# Antibody mutations at a cerato-platanin interface

The target is cerato-platanin from Boletales: MMKFSFSLFSLLSLAVLASSQTTTQTLSYDTTYDDSSEPLANLACSDGVYGLETKGYTTLGDLPTYPNVGGVYTVTGWDSPACGTCYNVTYGTTSVLILAVDVSQEGFNVAEASMNTLTGNLATELGRINVQSTQVDASYCGISA

The starting antibody Fv, numbered sequentially along its heavy (H:) and light (L:) chains: VH: QVQLQESGPGLVKPSETLSLTCTVSGFSIKNFKLHWVRQAPGKGLEWLGVINNRGDTKYNTPFTSRLTISVDTSKNQFSLKLSSVTAADTAVYYCARLHLVLFDHWGQGTLVTVSS VL: EIVLTQSPDFQSVTPKEKVTITCRASQSIEDLLHWYQQKPDQSPKLLIKHASTRESGIPSRFSGSGSGTDFTLTINSLEAEDAATYYCQQVYSVLRTFGQGTKLEIK

Predicted complex (target, then binder):
């Protein structure tokens, strides 16, 4: 009696899944990211290997998570490897998936509409908040790898 | 009407700096990326570099030490400076607009000859 | 650097014949390859974008195919006005590169 099923199952389970850690980050807003017609060409995540124009998107409004988009601290410049990465961002009991489309010098800098969703319409009153952030697979933001 | 026009001296001496301006009309520089491409006589197209609306640049690897691309959005102009030129830098120089990863509009080109 | 190698470098062809030009990339560039036509003393003109999509106003005799590393431009019934040099270009990287060009002459 041959027992190949354990060997085959064991080989198929060798995939290594990297998990992201949750961090505390700042979050602010910039109304530039609320403009659905804002060209991606104006942003760091425009053309190039990691850019979103290269994936066929043209404006912020074309992005699957719009208006939940913005600058993210992991994006260090034009065509950063962090372009198009997806973050599960939590404030209190509310979570939003943020797609990285631009640079940010500190934390997250998102559409005002996105910060309003996180804060219950308090973006302008609060200005900058602390959030919990976990990077998730880009597919959660509707972006194919 | 989208137009790009290259201008600058047609003759440059060896070891000096080649300097060109691309003047654009019919669109705002701040909404598009702008490229320089050159073509030596009888040769193929050679991509030189690009500038985005924020002034960030990327240069073709052989040119990184000699090439400067800049933008003046108030004049709808961007420029190229290529230092320490030799006869190998004799070419027609084109500026081109990048839209949606496409070079959709090109200037007419300007010949620059490097000669004593 | 992503190197694009075209074949052939030069071809003399008779009107109404089918012409095939190839472009090989040194690494996968997905479908992010464009084809340009350059007639003598003119600026390059976009023909095919994203490997296979004809630009507006380009005659249907021009077609493109391929993905990954191997790409083809086809001219099905060559016309005299198609005498030009043809270039492929990759736009996968922000560091753009062109193929060396393919010159077509018409007999």
């Amino acid at each position: 009696m041959m027992k190949f099923s354990f060997s085959l199952f064991s080989l198929l389970s060798l995939a290594v899944l990297a998990s992201s850690q949750t961090t505390t980050q700042t979050l602010s807003y910039d109304t530039t990211y609320d403009d659905s017609s804002e060209p991606l060409a104006n942003l760091a995540c425009s053309d190039g290997v990691y850019g979103l124009e290269t994936k066929g998107y043209t404006t912020l409004g074309d992005l699957p998570t719009y208006p939940n988009v913005g600058g993210v601290y992991t994006v260090t410049g034009w065509d950063s490897p962090a372009c198009g990465t997806c973050y599960n961002v939590t404030y209190g009991t509310t979570s939003v998936l943020i797609l990285a489309v631009d640079v940010s010098q500190e934390g997250f800098n998102v559409a005002e509409a996105s910060m309003n969703t996180l804060t219950g319409n308090l973006a302008t009153e609060l200005g900058r908040i602390n959030v919990q952030s976990t990077q998730v697979d880009a597919s959660y933001c509707g972006i194919s790898a | 009407q989208v137009q790009l026009q290259e201008s600058g001296p047609g003759l440059v001496k060896p070891s000096e700096t080649l300097s060109l301006t691309c003047t654009v009309s019919g669109f705002s520089i701040k909404n598009f990326k702008l490229h320089w491409v050159r073509q030596a006589p009888g040769k193929g197209l050679e991509w030189l570099g690009v500038i985005n609306n924020r002034g960030d640049t990327k240069y073709n690897t052989p040119f990184t030490s000699r090439l400067t691309i800049s933008v003046d959005t108030s004049k709808n102009q961007f420029s190229l400076k290529l230092s320490s030129v030799t006869a190998a830098d004799t070419a027609v120089y084109y500026c081109a607009r990048l839209h949606l990863v496409l070079f959709d509009h090109w200037g007419q080109g300007t010949l620059v000859t490097v000669s004593s | 650097e992503i190197v694009l190698t075209q074949s052939p470098d030069f071809q003399s062809v008779t009107p109404k014949e089918k012409v095939t030009i190839t472009c090989r990339a040194s690494q996968s560039i997905e479908d992010l390859l464009h084809w340009y036509q350059q007639k003598p003393d003119q600026s390059p003109k976009l023909l095919i974008k994203h490997a296979s999509t004809r630009e507006s106003g380009i005659p249907s005799r021009f077609s493109g195919s391929g993905s990954g590393t191997d790409f083809t431009l086809t001219i099905n019934s060559l016309e005299a006005e198609d005498a030009a040099t043809y270039y492929c270009q990759q736009v996968y990287s922000v560091l753009r590169t062109f193929g060396q060009g393919t010159k077509l002459e018409i007999k």

All structures and binding outcomes here are computed predictions, and none comes from an experiment.

## CDR-L3 and CDR-H2

The first mutant combines L:Y92W and L:S93Y in CDR-L3, and predicted affinity decreases sharply against the starting design, our initial incumbent. L:Y92 rests against target V49 and shares a backbone-to-backbone hydrogen bond with it, while L:S93 only grazes target G48 and V49. The mutant cannot be placed reliably on the target. The larger rings may crowd this loop, but their effects cannot be separated.

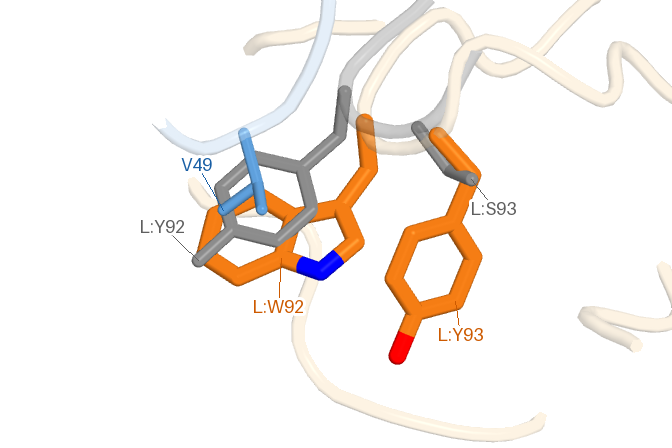
L:Y92W and L:S93Y near target V49, with old side chains in gray, new ones in orange and target residues in blue. Only one of the repeated predictions is pictured each time, with dashes for its possible hydrogen bonds; a bond that most other predictions lack is treated as absent in the text.

H:R54G, in CDR-H2, is expected to hurt badly. The arginine hydrogen-bonds to the backbone of target N42 and forms a salt bridge with target D102. Glycine has neither the reach nor the charge for that job, which probably explains why no convincing complex emerges.

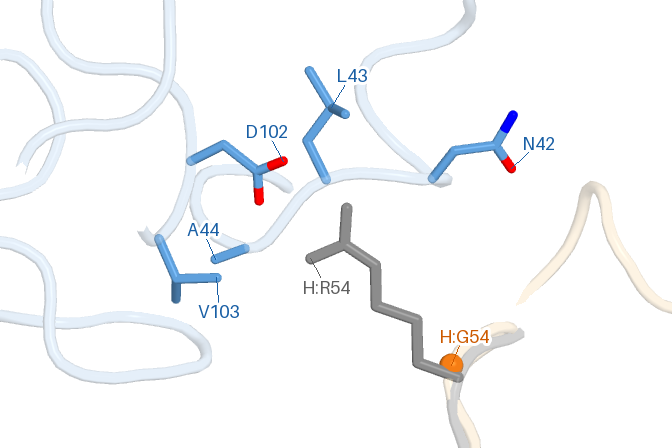
H:R54G with target N42, L43, A44, D102 and V103.

Pairing H:N52D with L:Y92H is predicted to be strongly deleterious. In the incumbent, H:N52 of CDR-H2 lies against target W78 and L:Y92 against target V49, whereas the mutant's position is uncertain. An extra negative charge may suit this acidic site poorly, or histidine may cover the valine less well. Either mutation could be responsible.

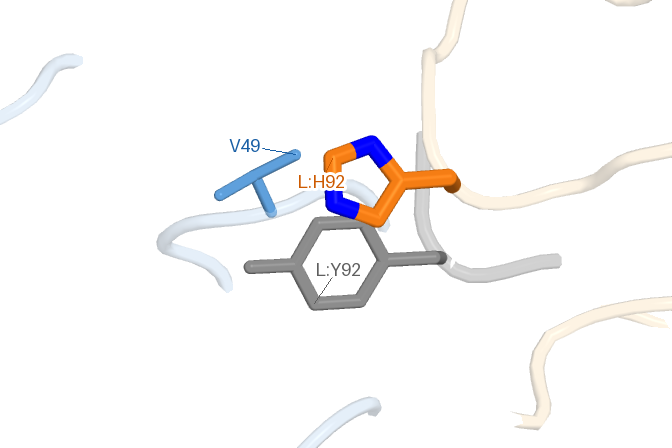
L:Y92H beside target V49.

L:S93G is predicted to be neutral, so the incumbent stays. Serine and glycine both just brush target G48 and V49, suggesting that the serine hydroxyl contributes little.

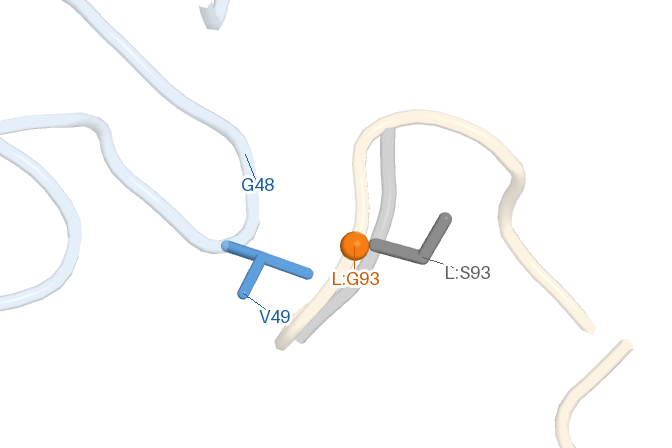
L:S93G near target G48 and V49.

## Around target N42 and W78

With H:K33Y in CDR-H1 and H:N53H in CDR-H2, predicted affinity decreases steeply. H:K33 forms salt bridges with target D47 and E53, hydrogen-bonds to target S46 and the A41 backbone, and lies along target D47 and W78. H:N53 touches target N42. The mutant has no dependable bound arrangement. Losing a positive charge between acids is a plausible cause, although the histidine may also contribute.

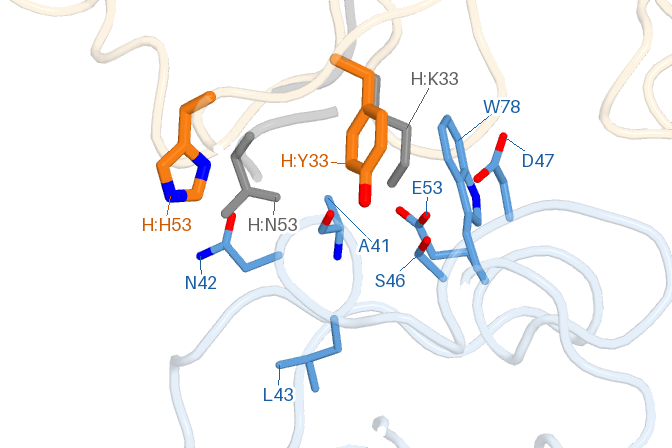
H:K33Y and H:N53H overlaid on the incumbent's pose, with target A41, N42, L43, S46, D47, E53 and W78.

The CDR-H2 mutant carrying H:N52G and H:R54F is predicted to be very harmful. It removes the asparagine that touches target W78 and the arginine that reaches target N42 and D102, and its own contacts cannot be assigned reliably. Phenylalanine offers bulk but no charge, so the result fits a need for arginine, though the accompanying glycine clouds that reading.

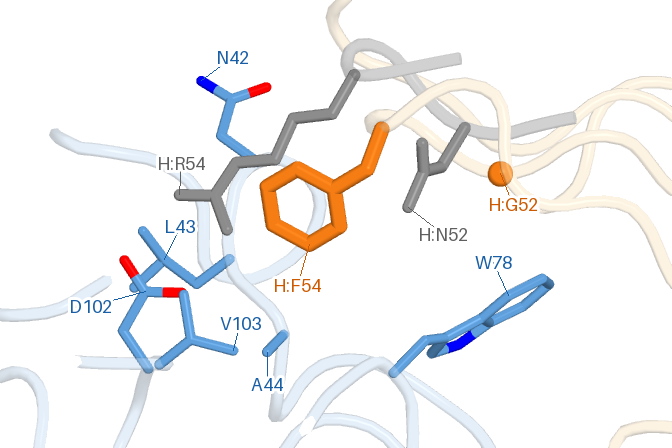
H:R54F and H:N52G with target N42, L43, A44, W78, D102 and V103.

H:V50W, also in CDR-H2, is expected to hurt. Both side chains contact target W78, but the neighbours rearrange. H:N52 leaves W78 and takes over the hydrogen bond to the target A41 backbone from H:K33, while H:R54 replaces H:N53 against target N42. H:L98 gains contact with target D47. The indole seems to disturb more than it adds.

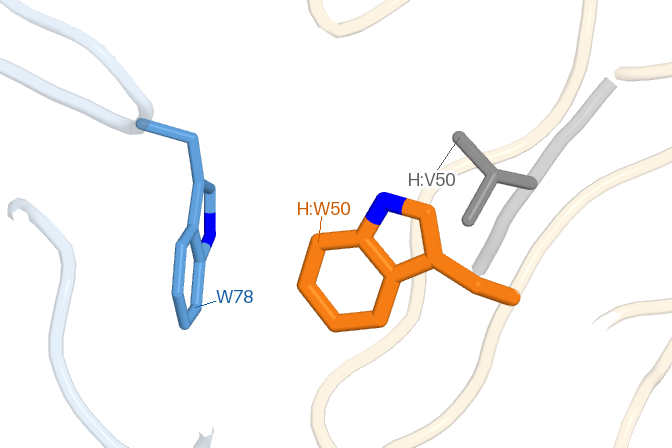
H:V50W beside target W78.

Back in CDR-L3, L:V94K is predicted to be severely deleterious. The valine nestles against target D47, W78 and D79. Lysine might look attractive beside those aspartates, yet it yields no trustworthy complex. A compact, nonpolar side chain probably fits against the tryptophan better than a long, charged one.

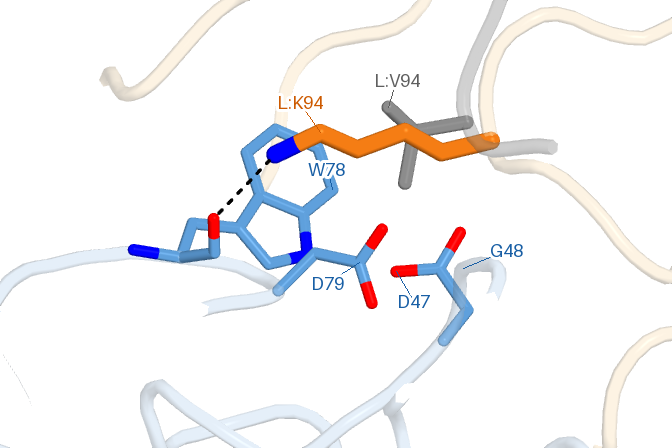
L:V94K with target D47, G48, W78 and D79.

H:N53G in CDR-H2 is expected to help greatly, and this mutant becomes the incumbent. Where the asparagine simply leans on target N42, a helical residue, the glycine hydrogen-bonds to it through its backbone. The backbone of H:K30 now bonds to N42 as well, H:N52 shifts from target W78 to N42, and H:K33 settles against target A41. Removing the side chain apparently lets the heavy-chain loops fit more closely around the helix.

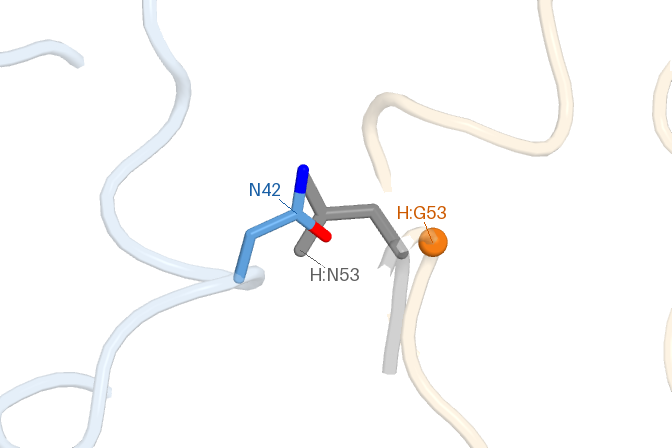
H:N53G at target N42, with the previous binder overlaid on the new pose.

## Target V49 and the heavy-chain loops

Predicted affinity decreases when L:Y92V is added to the new incumbent. Valine keeps both the backbone hydrogen bond and the nonpolar contact with target V49. However, L:L32 loses touch with V49, and L:V94 with target D79. The tyrosine ring may therefore help hold the surrounding light-chain surface in position.

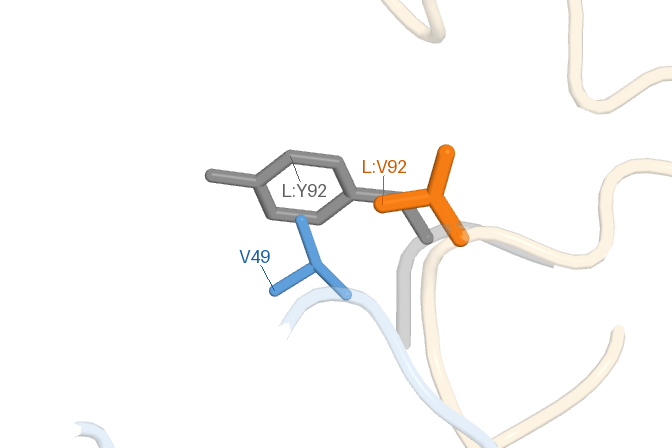
L:Y92V beside target V49.

In CDR-H1, H:N31D is predicted to be harmless but brings no gain, leaving the incumbent unchanged. Either residue only skims target P39 and A41, so the new charge probably sits too far toward the rim to matter.

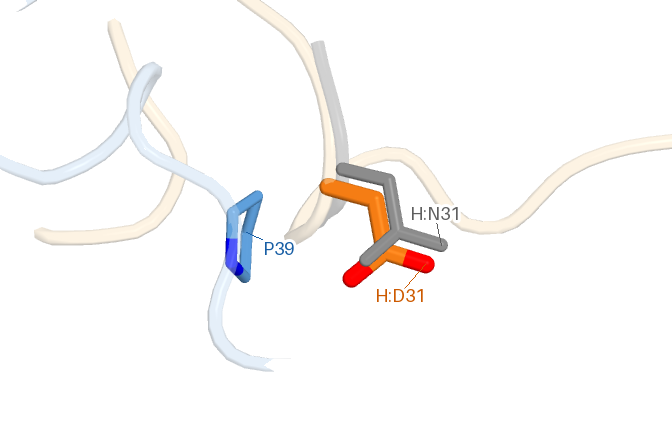
H:N31D near target P39.

H:K33I is expected to hurt severely. Isoleucine could in principle mimic the lysine's nonpolar contact with target A41 and W78, but it cannot pair with target D47 and E53 or offer a side-chain hydrogen bond to target S46. No reliable complex results, suggesting that the charged tip is the important part.

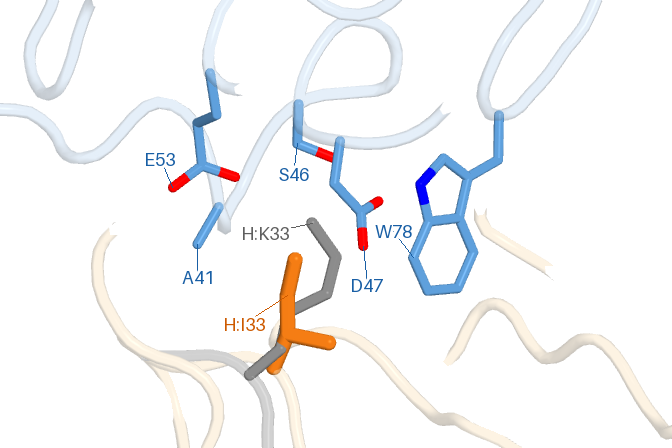
H:K33I with target A41, S46, D47, E53 and W78.

Predicted affinity is essentially unchanged by H:K58R in CDR-H2, which is not carried forward. Arginine lies against target W78 as lysine does, so either long, basic side chain seems adequate. Nearby, H:R54 trades its contact with target L43 for a salt bridge to target E38.

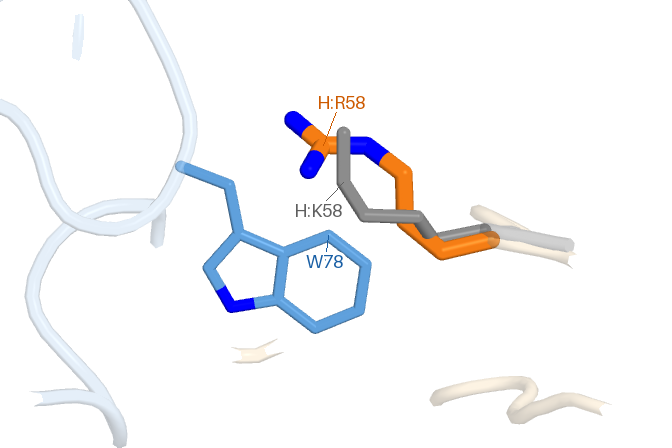
H:K58R beside target W78.

H:G53R is predicted to be highly harmful. The arginine forms a salt bridge with target E38 and touches target N42, and H:D56 gains contact with target W78. But the glycine's backbone hydrogen bond to N42 disappears, and H:N52, H:R54 and H:L98 lose their packing against target N42, L43 and D47, respectively. Like the original asparagine, arginine appears to prevent a close backbone approach, and a new ion pair does not compensate.

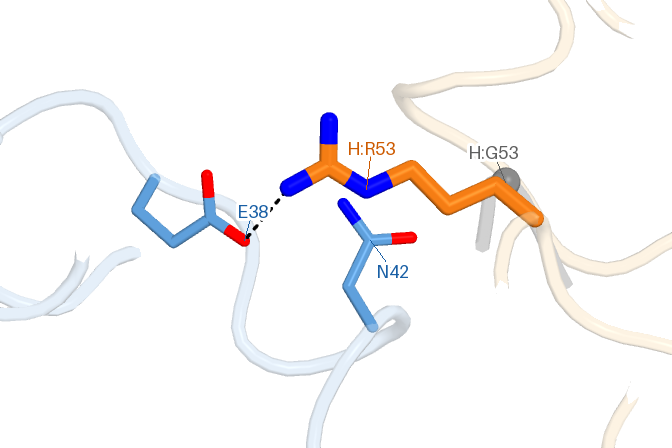
H:G53R with target E38 and N42.

H:K33D brings a large decrease in predicted affinity. It puts a short, negative side chain where lysine pairs with target D47 and E53, and the binder no longer has a credible placement. Repulsion is likely, but since uncharged isoleucine also fares badly, loss of the lysine's polar contacts may be explanation enough.

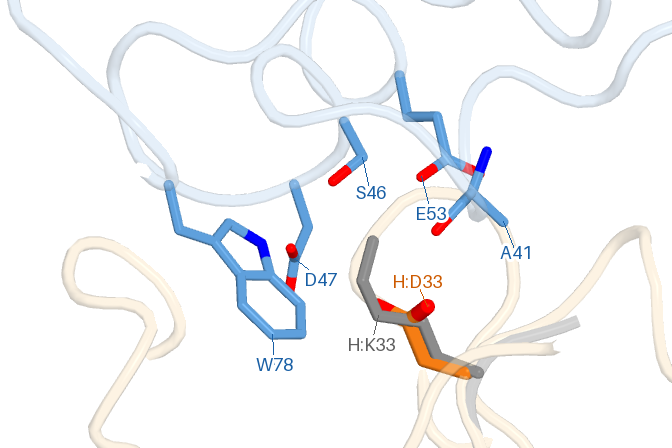
H:K33D overlaid on the incumbent's pose, with target A41, S46, D47, E53 and W78.

## CDR-L3 and CDR-H3 at target D47

L:R96Y in CDR-L3 is predicted to be beneficial, and it joins H:N53G in the incumbent. The arginine's salt bridge with target D47 becomes a tyrosine hydrogen bond. H:N52 gains a hydrogen bond to the target A41 backbone, and H:V101 replaces H:L100 against target E53. Because H:K33 already pairs with D47, a neutral donor may serve better here than another positive charge.

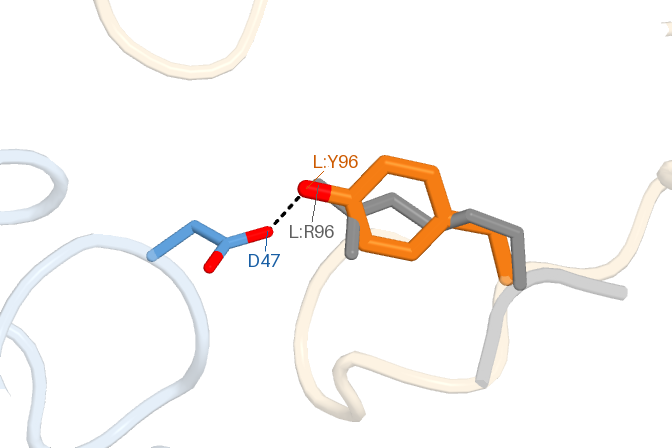
L:R96Y beside target D47.

When H:N31D is combined with H:L98S in CDR-H3, predicted affinity increases, and both are carried forward. H:D31 still only grazes target P39 and A41. The leucine touches target D47, whereas the serine makes no lasting target contact. H:L100 returns to target E53, while H:K33 loses its salt bridge to that residue. The earlier neutral result for H:N31D hints that H:L98S matters more, perhaps by removing nonpolar bulk beside an acid. However, H:L98S is never tried alone, and the contacts do not clearly explain the gain.

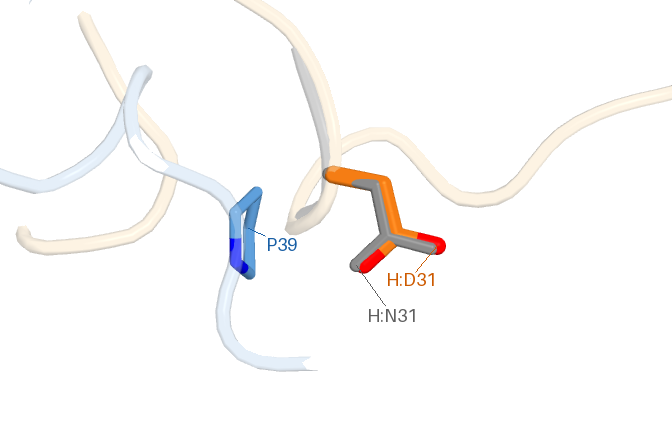
H:N31D near target P39.

## The interface as a whole

The best design carries H:N31D, H:N53G, H:L98S and L:R96Y. Its interface is modelled with confidence, and its predicted binding is far better than that of the starting Fv.

Its sequence is: VH: QVQLQESGPGLVKPSETLSLTCTVSGFSIKDFKLHWVRQAPGKGLEWLGVINGRGDTKYNTPFTSRLTISVDTSKNQFSLKLSSVTAADTAVYYCARSHLVLFDHWGQGTLVTVSS VL: EIVLTQSPDFQSVTPKEKVTITCRASQSIEDLLHWYQQKPDQSPKLLIKHASTRESGIPSRFSGSGSGTDFTLTINSLEAEDAATYYCQQVYSVLYTFGQGTKLEIK

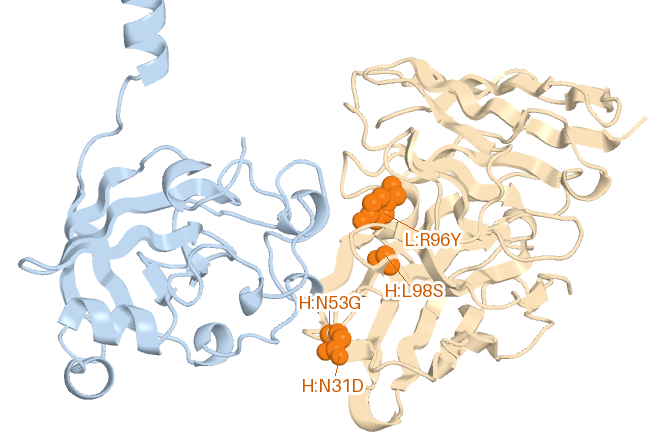
The whole final complex, with the target in pale blue, the binder in pale orange and side chains that differ from the start as orange spheres.

On the heavy chain, the predictions favor long, positive side chains at the polar anchors: H:K33 for target A41, S46 and D47, and H:R54 for target N42 and D102. They also favor glycine at H:53, which seems to let the backbone reach target N42. Target W78 is covered by compact valines at H:50 and L:94, together with lysine or arginine at H:58. H:L100, H:V101 and L:L32 add nonpolar contact around target E53 and T54, although no mutant tests them.

In CDR-L3, the predictions favor tyrosine at L:92 against target V49, and tyrosine at L:96 as a neutral hydrogen-bond partner for target D47. Serine at H:98 is favored at least alongside H:D31, while the rim positions H:31 and L:93 tolerate the small substitutions tried alone.

The changes to avoid are removing the charge at H:33 or H:54, restoring a side chain at H:53, enlarging H:50, shrinking L:92 to valine and putting lysine at L:94. Nearby acids are not sufficient reason to add a positive charge, since in these models a close fit often counts for more than an extra salt bridge.